The target is a HIT family hydrolase.

Target sequence: MDCFGCRLANHMEETNVVFEDEYITCILDIDPLNEGHTLILPKIHYKEPEEIDESTMKAINKASVMISRALKAIYNPDGITIMQNGGIFNDLGHYHMHVFPRYKDDGFGWIEPEKPSIKDLKQVKSRITEGLTKLK

Starting antibody Fv (each chain numbered sequentially, heavy residues marked H:, light L:, target residues unprefixed): VH: EVKLDETGGGLVQPGRPMKLSCVASGFDFNIYPMNWVRQSPEKGLEWVAQIDPVILLYETYYSDSVKGRFTISRDDSKSSVYLQMNNLRAEDMGIYYCTSYIANNSYWGQGTLVTVSA VL: DVVMTQTPLSLPVSLGDQASISCRSSQSLVDDKGNHLLHWYLQKPGQSPKLLIYKVSERLSGVPDRFSGSGSGTDFTLKISRVEAEDLGVYFCSQLRDHLRTFGGGTKLEIK

Predicted structure:
């Protein structure tokens, strides 16, 4: 299979698996942001969250909660970050969810872009709700 | 190298209990859900129960046909999964396999025969 | 509950023939793109079932390319392009939705 994410999820690459079932494979990230950084990958090639079937998404969500609990118990961190990137920001091209412990001053955080923003939230709300109505 | 070895089957009278065991080796038992599946001539293959690993809090699931009568459990220190079967019925007769889905393969033991007869 | 129905129940063949086995689910296994956890097993006499094909069409390592799986939704097919003696036995399909696994009734592939 051509997708590296598929190979990771389906045992075609050497990985450190912490959980597997028929829906997902959970592996340790080899370039962790903090120790214990875990990736949750569906076994089916999905790119974006809206593509994912309900059973697989349930499995991903349950695993994210339980891994978060495990990381808290093991590392006693200041918090847990759960994140995913989509589109061009998904460097793997296969959906994956990151779960990792966080500490004060650990160097991870938002890099705030310099951009003007639209401040009228009522107009923003209207655009979103009208857009959602058109999807019906 | 993956091995699943079921024991504990035999002849049992209706209404009596029986406990099955399955010892696993050749893989990291602690991270995989474990299942019991039974096979009979009349009903074929039937899933019976599942127990999740510790990261999913050992959550258990049962088919409707056994719910309330059977209990699945595991002991990670012994790499073992168990099926406590209470109030056995004739319809529970069959070969019981422990199974797990490991690295996109479905592994099954050799099975242990449960015979329910008066 | 998802019921899996296999046809035929018995499939007599001559060696070298093509075989085709059908598996039909009572509900769509497609919740969009997803619950394609449809597997095919072979159980040879005196043995436990062995997985041949997972996720509809993916052959396990060591399974000959004369085996192919296809289908979607409610209808799935296992084909064997040239039956060999080692292919004889009972074929089962299975599906998994969440934690609920159900199996087809089996198709016995046997020599005429």
């Amino acid at each position: 299979m051509d997708c590296f994410g598929c190979r990771l999820a389906n045992h075609m690459e050497e990985t450190n698996v912490v959980f597997e079932d028929e829906y997902i494979t959970c592996i340790l990230d080899i370039d962790p942001l903090n120790e214990g950084h875990t990736l949750i990958l569906p076994k089916i090639h999905y790119k974006e969250p809206e593509e994912i079937d309900e059973s697989t998404m349930k499995a991903i969500n349950k695993a994210s909660v339980m891994i978060s609990r495990a990381l808290k118990a093991i590392y006693n961190p200041d918090g847990i970050t759960i994140m995913q990137n989509g589109g061009i920001f998904n460097d793997l091209g296969h959906y994956h969810m990151h779960v990792f412990p966080r500490y004060k001053d650990d160097g991870f955080g938002w890099i705030e872009p310099e951009k003007p923003s639209i401040k009228d939230l009522k107009q923003v709300k209207s655009r979103i709700t009208e857009g959602l109505t058109k999807l019906k | 190298e993956v091995k699943l070895d079921e024991t504990g089957g035999g002849l049992v009278q209706p209404g009596r209990p029986m406990k099955l065991s399955c010892v696993a080796s050749g893989f990291d038992f602690n991270i995989y859900p474990m299942n019991w599946v039974r096979q009979s001539p009349e009903k074929g293959l039937e899933w019976v129960a599942q127990i999740d690993p510790v990261i999913l809090l050992y959550e258990t699931y049962y088919s409707d046909s056994v719910k309330g009568r059977f209990t699945i459990s595991r002991d990670d220190s012994k790499s073992s999964v168990y099926l406590q079967m209470n109030n056995l019925r004739a319809e529970d007769m069959g070969i019981y396999y422990c199974t797990s889905y490991i690295a996109n393969n479905s592994y099954w033991g050799q099975g242990t025969l449960v015979t329910v007869s008066a | 509950d998802v019921v899996m129905t296999q046809t035929p129940l018995s499939l007599p063949v001559s060696l070298g023939d093509q075989a085709s086995i059908s598996c039909r689910s009572s509900q769509s296994l497609v919740d969009d793109k997803g619950n394609h956890l449809l597997h095919w097993y072979l159980q040879k006499p005196g043995q436990s079932p062995k997985l041949l094909i997972y996720k509809v069409s993916e052959r396990l390592s060591g399974v000959p390319d004369r085996f192919s799986g296809s289908g979607s939704g409610t209808d799935f097919t296992l084909k064997i392009s040239r039956v060999e003696a080692e292919d004889l036995g009972v074929y089962f399909c299975s599906q998994l939705r969440d934690h609920l696994r159900t199996f087809g009734g089996g198709t016995k592939l046997e020599i005429k």

Every structure and binding outcome here comes from computer prediction, not measurement.

The H:P33N/H:Y101F mutant is predicted to engage the target more strongly than the starting design. In CDR-H1, H:P33 rests against F19, while the asparagine gives that up and only grazes D21. In CDR-H3, losing the tyrosine hydroxyl leaves a ring that still lies against E22 and now meets D21 too. Neither edit can be credited separately, and both carry forward.

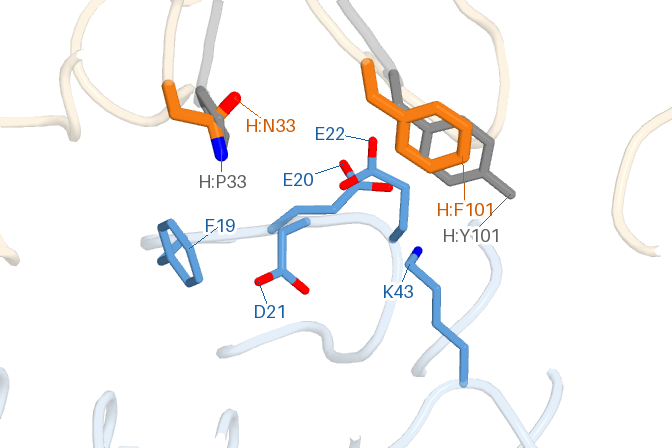
H:Y101F and H:P33N near target F19, D21 and E22, with old side chains in gray, new ones in orange and target residues in blue. The close-ups each come from a single predicted structure, whose polar contacts are dashed; some don't hold up in repeat predictions, and the text doesn't count them.

Given L:R101N, the model expects weaker binding than for the best design so far. This CDR-L3 arginine makes a salt bridge with E22. Asparagine is shorter and neutral and finds no lasting contact, so the missing charge pair is the likely cost.

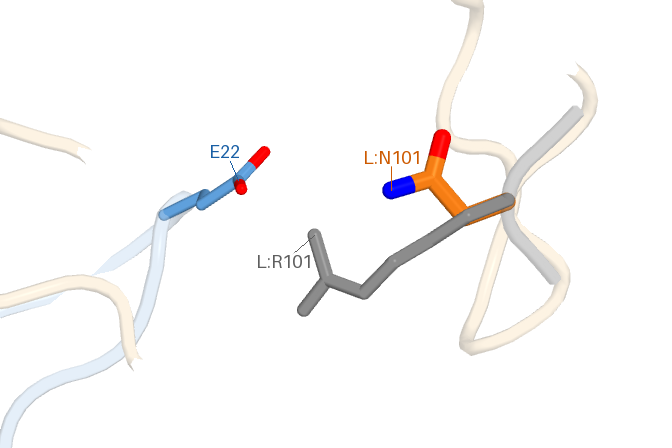
L:R101N beside target E22.

With H:F101R, the modelled complex is much less tight. The arginine does form a salt bridge with E22, but the ring's contact with D21 disappears. Nearby, L:L96 loses Y23, L:D98 loses its backbone hydrogen bond to Y23, and L:D32 comes up against the like-charged D53. Since L:R101 already pairs with E22, a second arginine may add little while unsettling the neighboring loops.

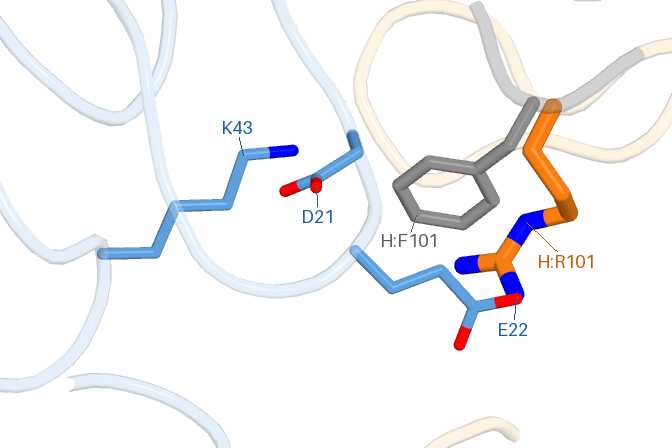
H:F101R with target D21, E22 and K43.

The H:I31M mutant is predicted to hold the target less firmly than the best design so far. Both side chains reach from CDR-H1 to V17 and V18, so the contacts don't explain the drop. Isoleucine stays.

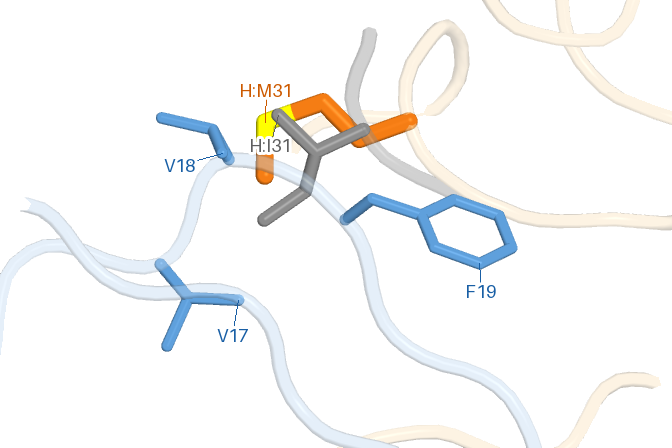
H:I31M next to target V17, V18 and F19.

For H:D52E/H:N104E/L:D98L, the expectation is diminished binding. Lengthening H:D52 in CDR-H2 breaks its salt bridge with K62. H:N104 in CDR-H3 hydrogen-bonds to N10 and K43, whereas glutamate there pairs with K43, lets go of N10 and brings a negative charge close to E20. In CDR-L3, L:L98 keeps the backbone bond to Y23 and leans on S55 and K58, but cannot make the aspartate's salt bridge with K58. H:I55 also slips off F19. Any of these could contribute, and all three edits are dropped.

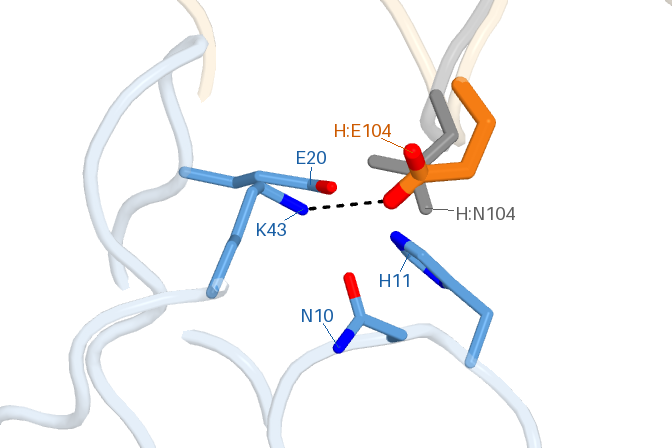
H:N104E among target N10, H11, E20 and K43.

The computed complex with H:L56M is tighter than that of the best design so far. The CDR-H2 leucine touches F19 and M66, and methionine keeps both while also reaching K62. A longer nonpolar side chain probably covers this patch between strand and helix more fully, helped by the greasy stem that lysine offers. The edit is kept.

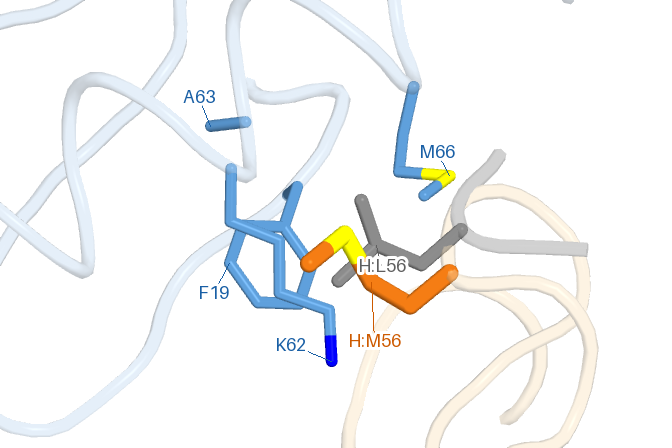
H:L56M against target F19, K62, A63 and M66.

The H:D52N/H:N104D mutant is predicted to engage the target about as strongly as the best design so far. H:D52 by now only brushes K62, so asparagine has little to lose. H:D104 trades hydrogen bonds with N10 and K43 for a K43 salt bridge and an unfriendly neighbor in E20. Elsewhere H:N33 gains contact with F19, and H:Y61 loses its hydrogen bond to K62. Gains and losses may simply cancel, and neither edit is kept.

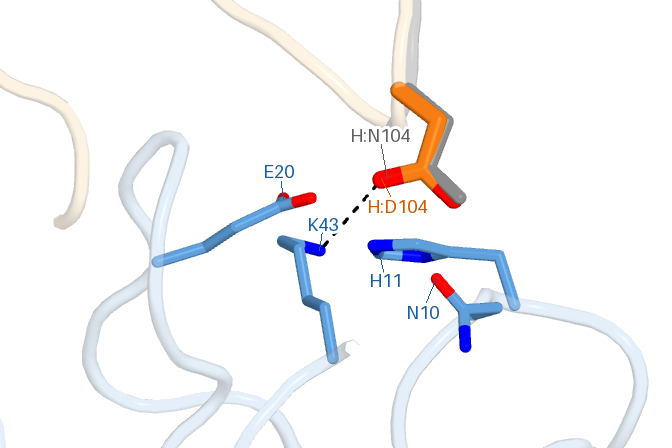
H:N104D with target N10, H11, E20 and K43.

Given L:R101A, the model expects binding to fall. The E22 salt bridge vanishes, and a new hydrogen bond from L:K33 to the E50 backbone apparently does not compensate. Alanine and asparagine both fare worse here, which points to the arginine's charge and reach.

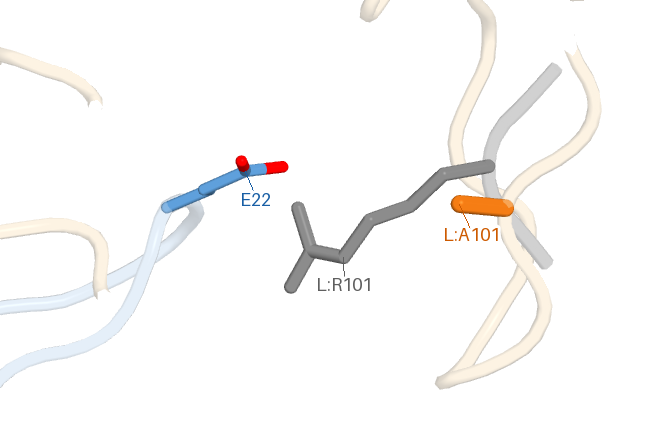
L:R101A opposite target E22.

The target's complex with H:I31M/H:F101R/L:L37Y is modelled as looser than that of the best design so far. H:M31 holds V18 but not V17, and H:R101 again swaps the D21 contact for a salt bridge with E22. In CDR-L1, L:L37 touches E22 and Y23, while tyrosine retains only Y23. The backbone bond from L:D98 to Y23 also goes again. Both heavy-chain edits were unfavorable alone, so this says little about L:L37Y itself.

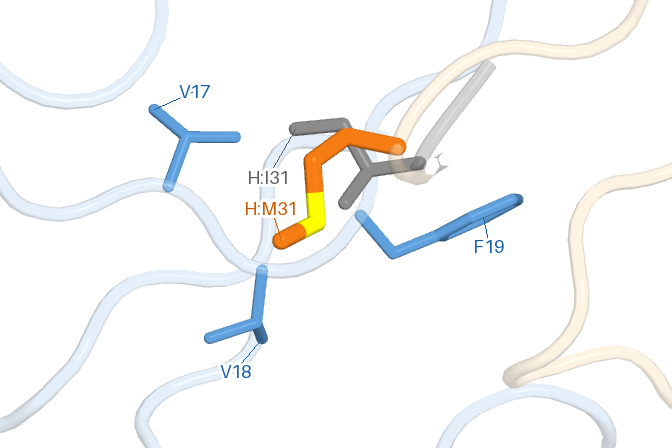
H:I31M alongside target V17, V18 and F19.

The H:D52V/H:I55V/L:R101Q mutant is predicted to bind less strongly. Valine at H:52 loses only the faint touch on K62. Trimming H:I55 in CDR-H2 preserves F19 and I67 but gives up A70. L:Q101 does not hold E22, and L:L37 drifts off that residue too. The missing arginine could account for the result, given its other replacements, but the valines cannot be cleared.

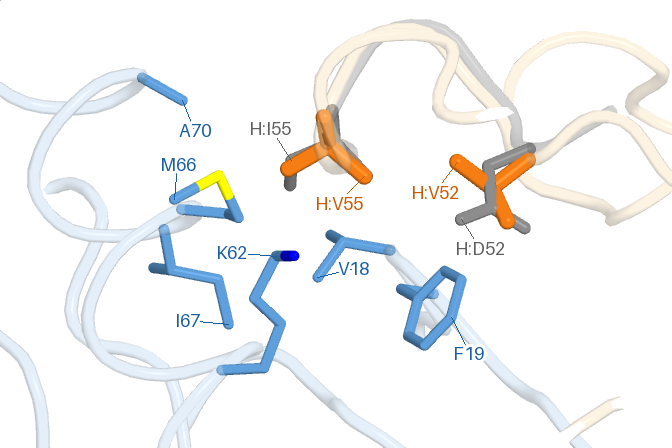
H:I55V and H:D52V near target F19, K62, I67 and A70.

With H:I55L, the model expects an improvement on the best design so far. Leucine keeps F19 and I67 and exchanges A70 for M66, while L:K33 picks up a hydrogen bond to the E50 backbone. The two isomers are equal in size, so shape is the likely difference: branching farther from the backbone may suit this hydrophobic patch. Leucine carries forward.

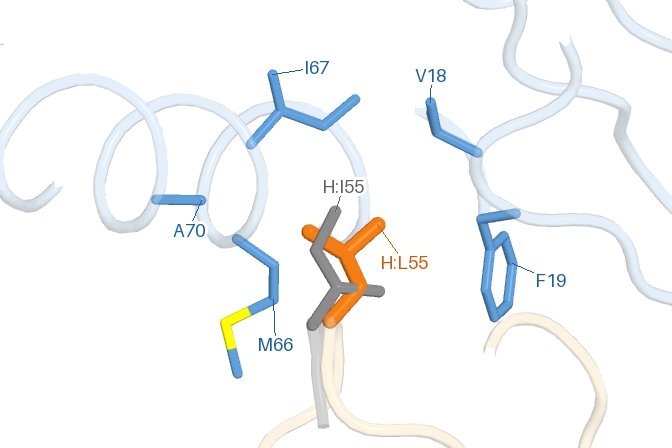
H:I55L among target F19, M66, I67 and A70.

The predicted complex with H:D52S is about as tight as that of the best design so far. The aspartate hardly reaches K62 and serine makes no persistent contact, which suggests the charge is dispensable at this stage. The edit is not adopted.

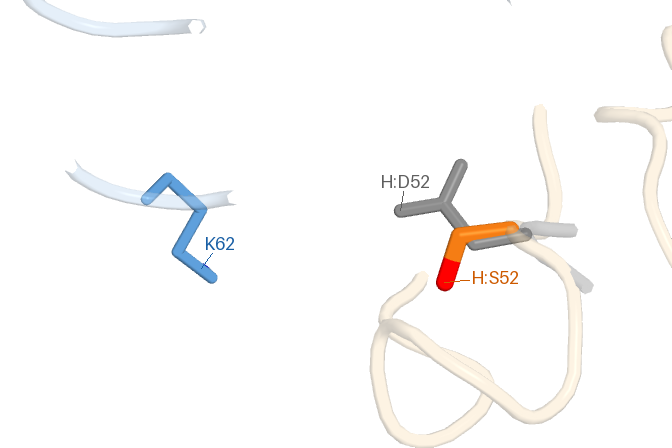
H:D52S near target K62.

The L:K33Y/L:N35Y/L:L96S mutant is predicted to engage the target less strongly. In CDR-L1, L:K33 hydrogen-bonds to the E50 backbone and lies along E51, I52 and D53, an acidic stretch that suits a lysine. Tyrosine keeps only I52. L:N35 touches I44 and hydrogen-bonds to Y46, and its replacement holds neither. In CDR-L3, L:S96 turns a packing contact with E22 into a hydrogen bond, and L:D98 loses its K58 salt bridge. The stripped CDR-L1 contacts are plausible culprits, though no edit is isolated.

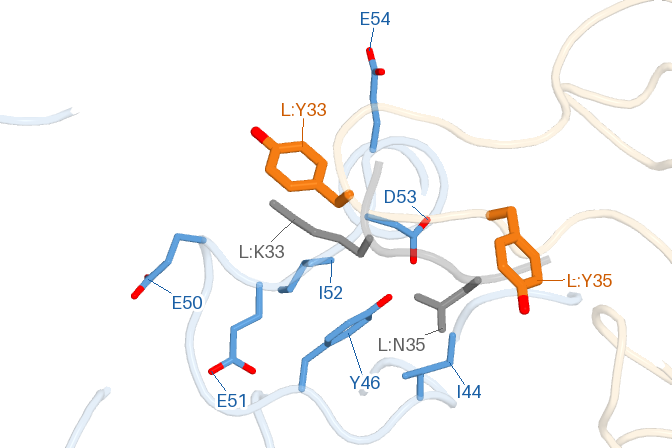
L:K33Y and L:N35Y with target I44, Y46 and E50 through E54.

Given H:D52G/H:M56F/L:V30L, the model expects stronger binding than for the best design so far. Phenylalanine meets the same F19, K62, A63 and M66 as methionine, perhaps more snugly with its broad, rigid ring. Glycine removes the marginal K62 contact at H:52, and L:30 in CDR-L1 stays off the target as either residue. H:N104 adds a backbone hydrogen bond to E20. The credit cannot be divided, and all three edits are kept.

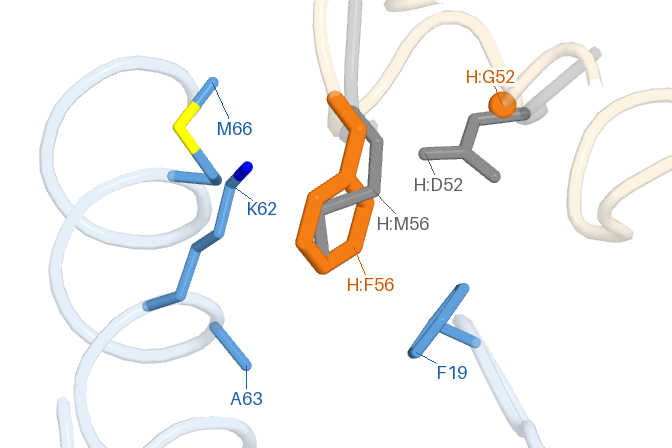
H:M56F and H:D52G by target F19, K62, A63 and M66.

With H:L55Y, the computed complex is far less tight. Leucine sits against F19, M66 and I67, whereas tyrosine abandons all of them for V18 and A70. Its neighbor H:L57 shifts from M66 to R69. The large, polar-tipped ring probably cannot fit where an aliphatic side chain does.

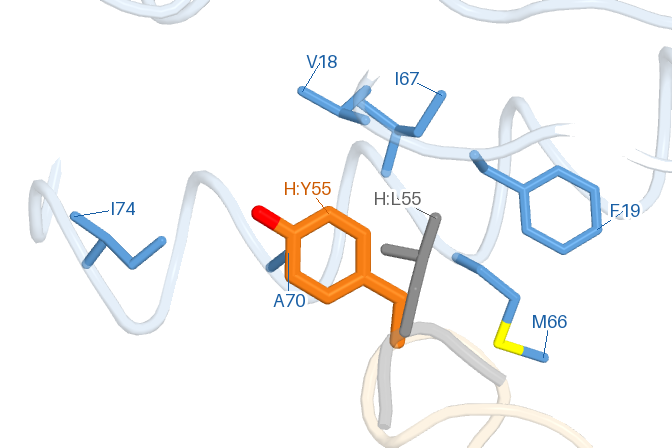
H:L55Y with target V18, F19, M66, I67 and A70.

The best design overall is therefore the H:D52G/H:M56F/L:V30L mutant, which differs from the start by H:P33N/H:D52G/H:I55L/H:L56F/H:Y101F/L:V30L. It is predicted to bind far better than the starting antibody, with a confidently modelled interface.

Final sequence: VH: EVKLDETGGGLVQPGRPMKLSCVASGFDFNIYNMNWVRQSPEKGLEWVAQIGPVLFLYETYYSDSVKGRFTISRDDSKSSVYLQMNNLRAEDMGIYYCTSFIANNSYWGQGTLVTVSA VL: DVVMTQTPLSLPVSLGDQASISCRSSQSLLDDKGNHLLHWYLQKPGQSPKLLIYKVSERLSGVPDRFSGSGSGTDFTLKISRVEAEDLGVYFCSQLRDHLRTFGGGTKLEIK

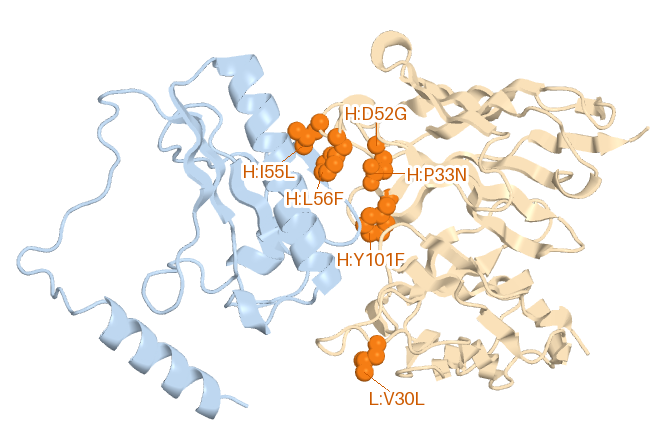
The whole final complex, with the target in pale blue, the binder in pale orange and side chains that differ from the start as orange spheres.

For this target, the predictions favor nonpolar CDR-H2 side chains over the patch formed by F19, K62, A63, M66 and I67. That means leucine at H:55 and methionine or phenylalanine at H:56, with the latter tested only alongside other edits. H:52 seems not to need its charge in that setting, and H:E59 still pairs with K62. Against V17 and V18, isoleucine at H:31 is preferred to methionine.

Around E22, they favor a salt bridge from arginine at L:101 and an aromatic ring at H:101. The best model also retains polar contacts from H:Y32 to E20, H:N104 to N10 and K43, L:K33 to the E50 backbone, L:N35 to Y46, and L:D98 to Y23 and S55, although none of these was tested alone.

The edits to avoid, on these predictions, are tyrosine at H:55, arginine at H:101 and neutral replacements for L:R101. Tyrosines at L:33 and L:35 look doubtful too. An extra salt bridge on this acidic surface is no guarantee of better predicted binding when it displaces contacts that already fit.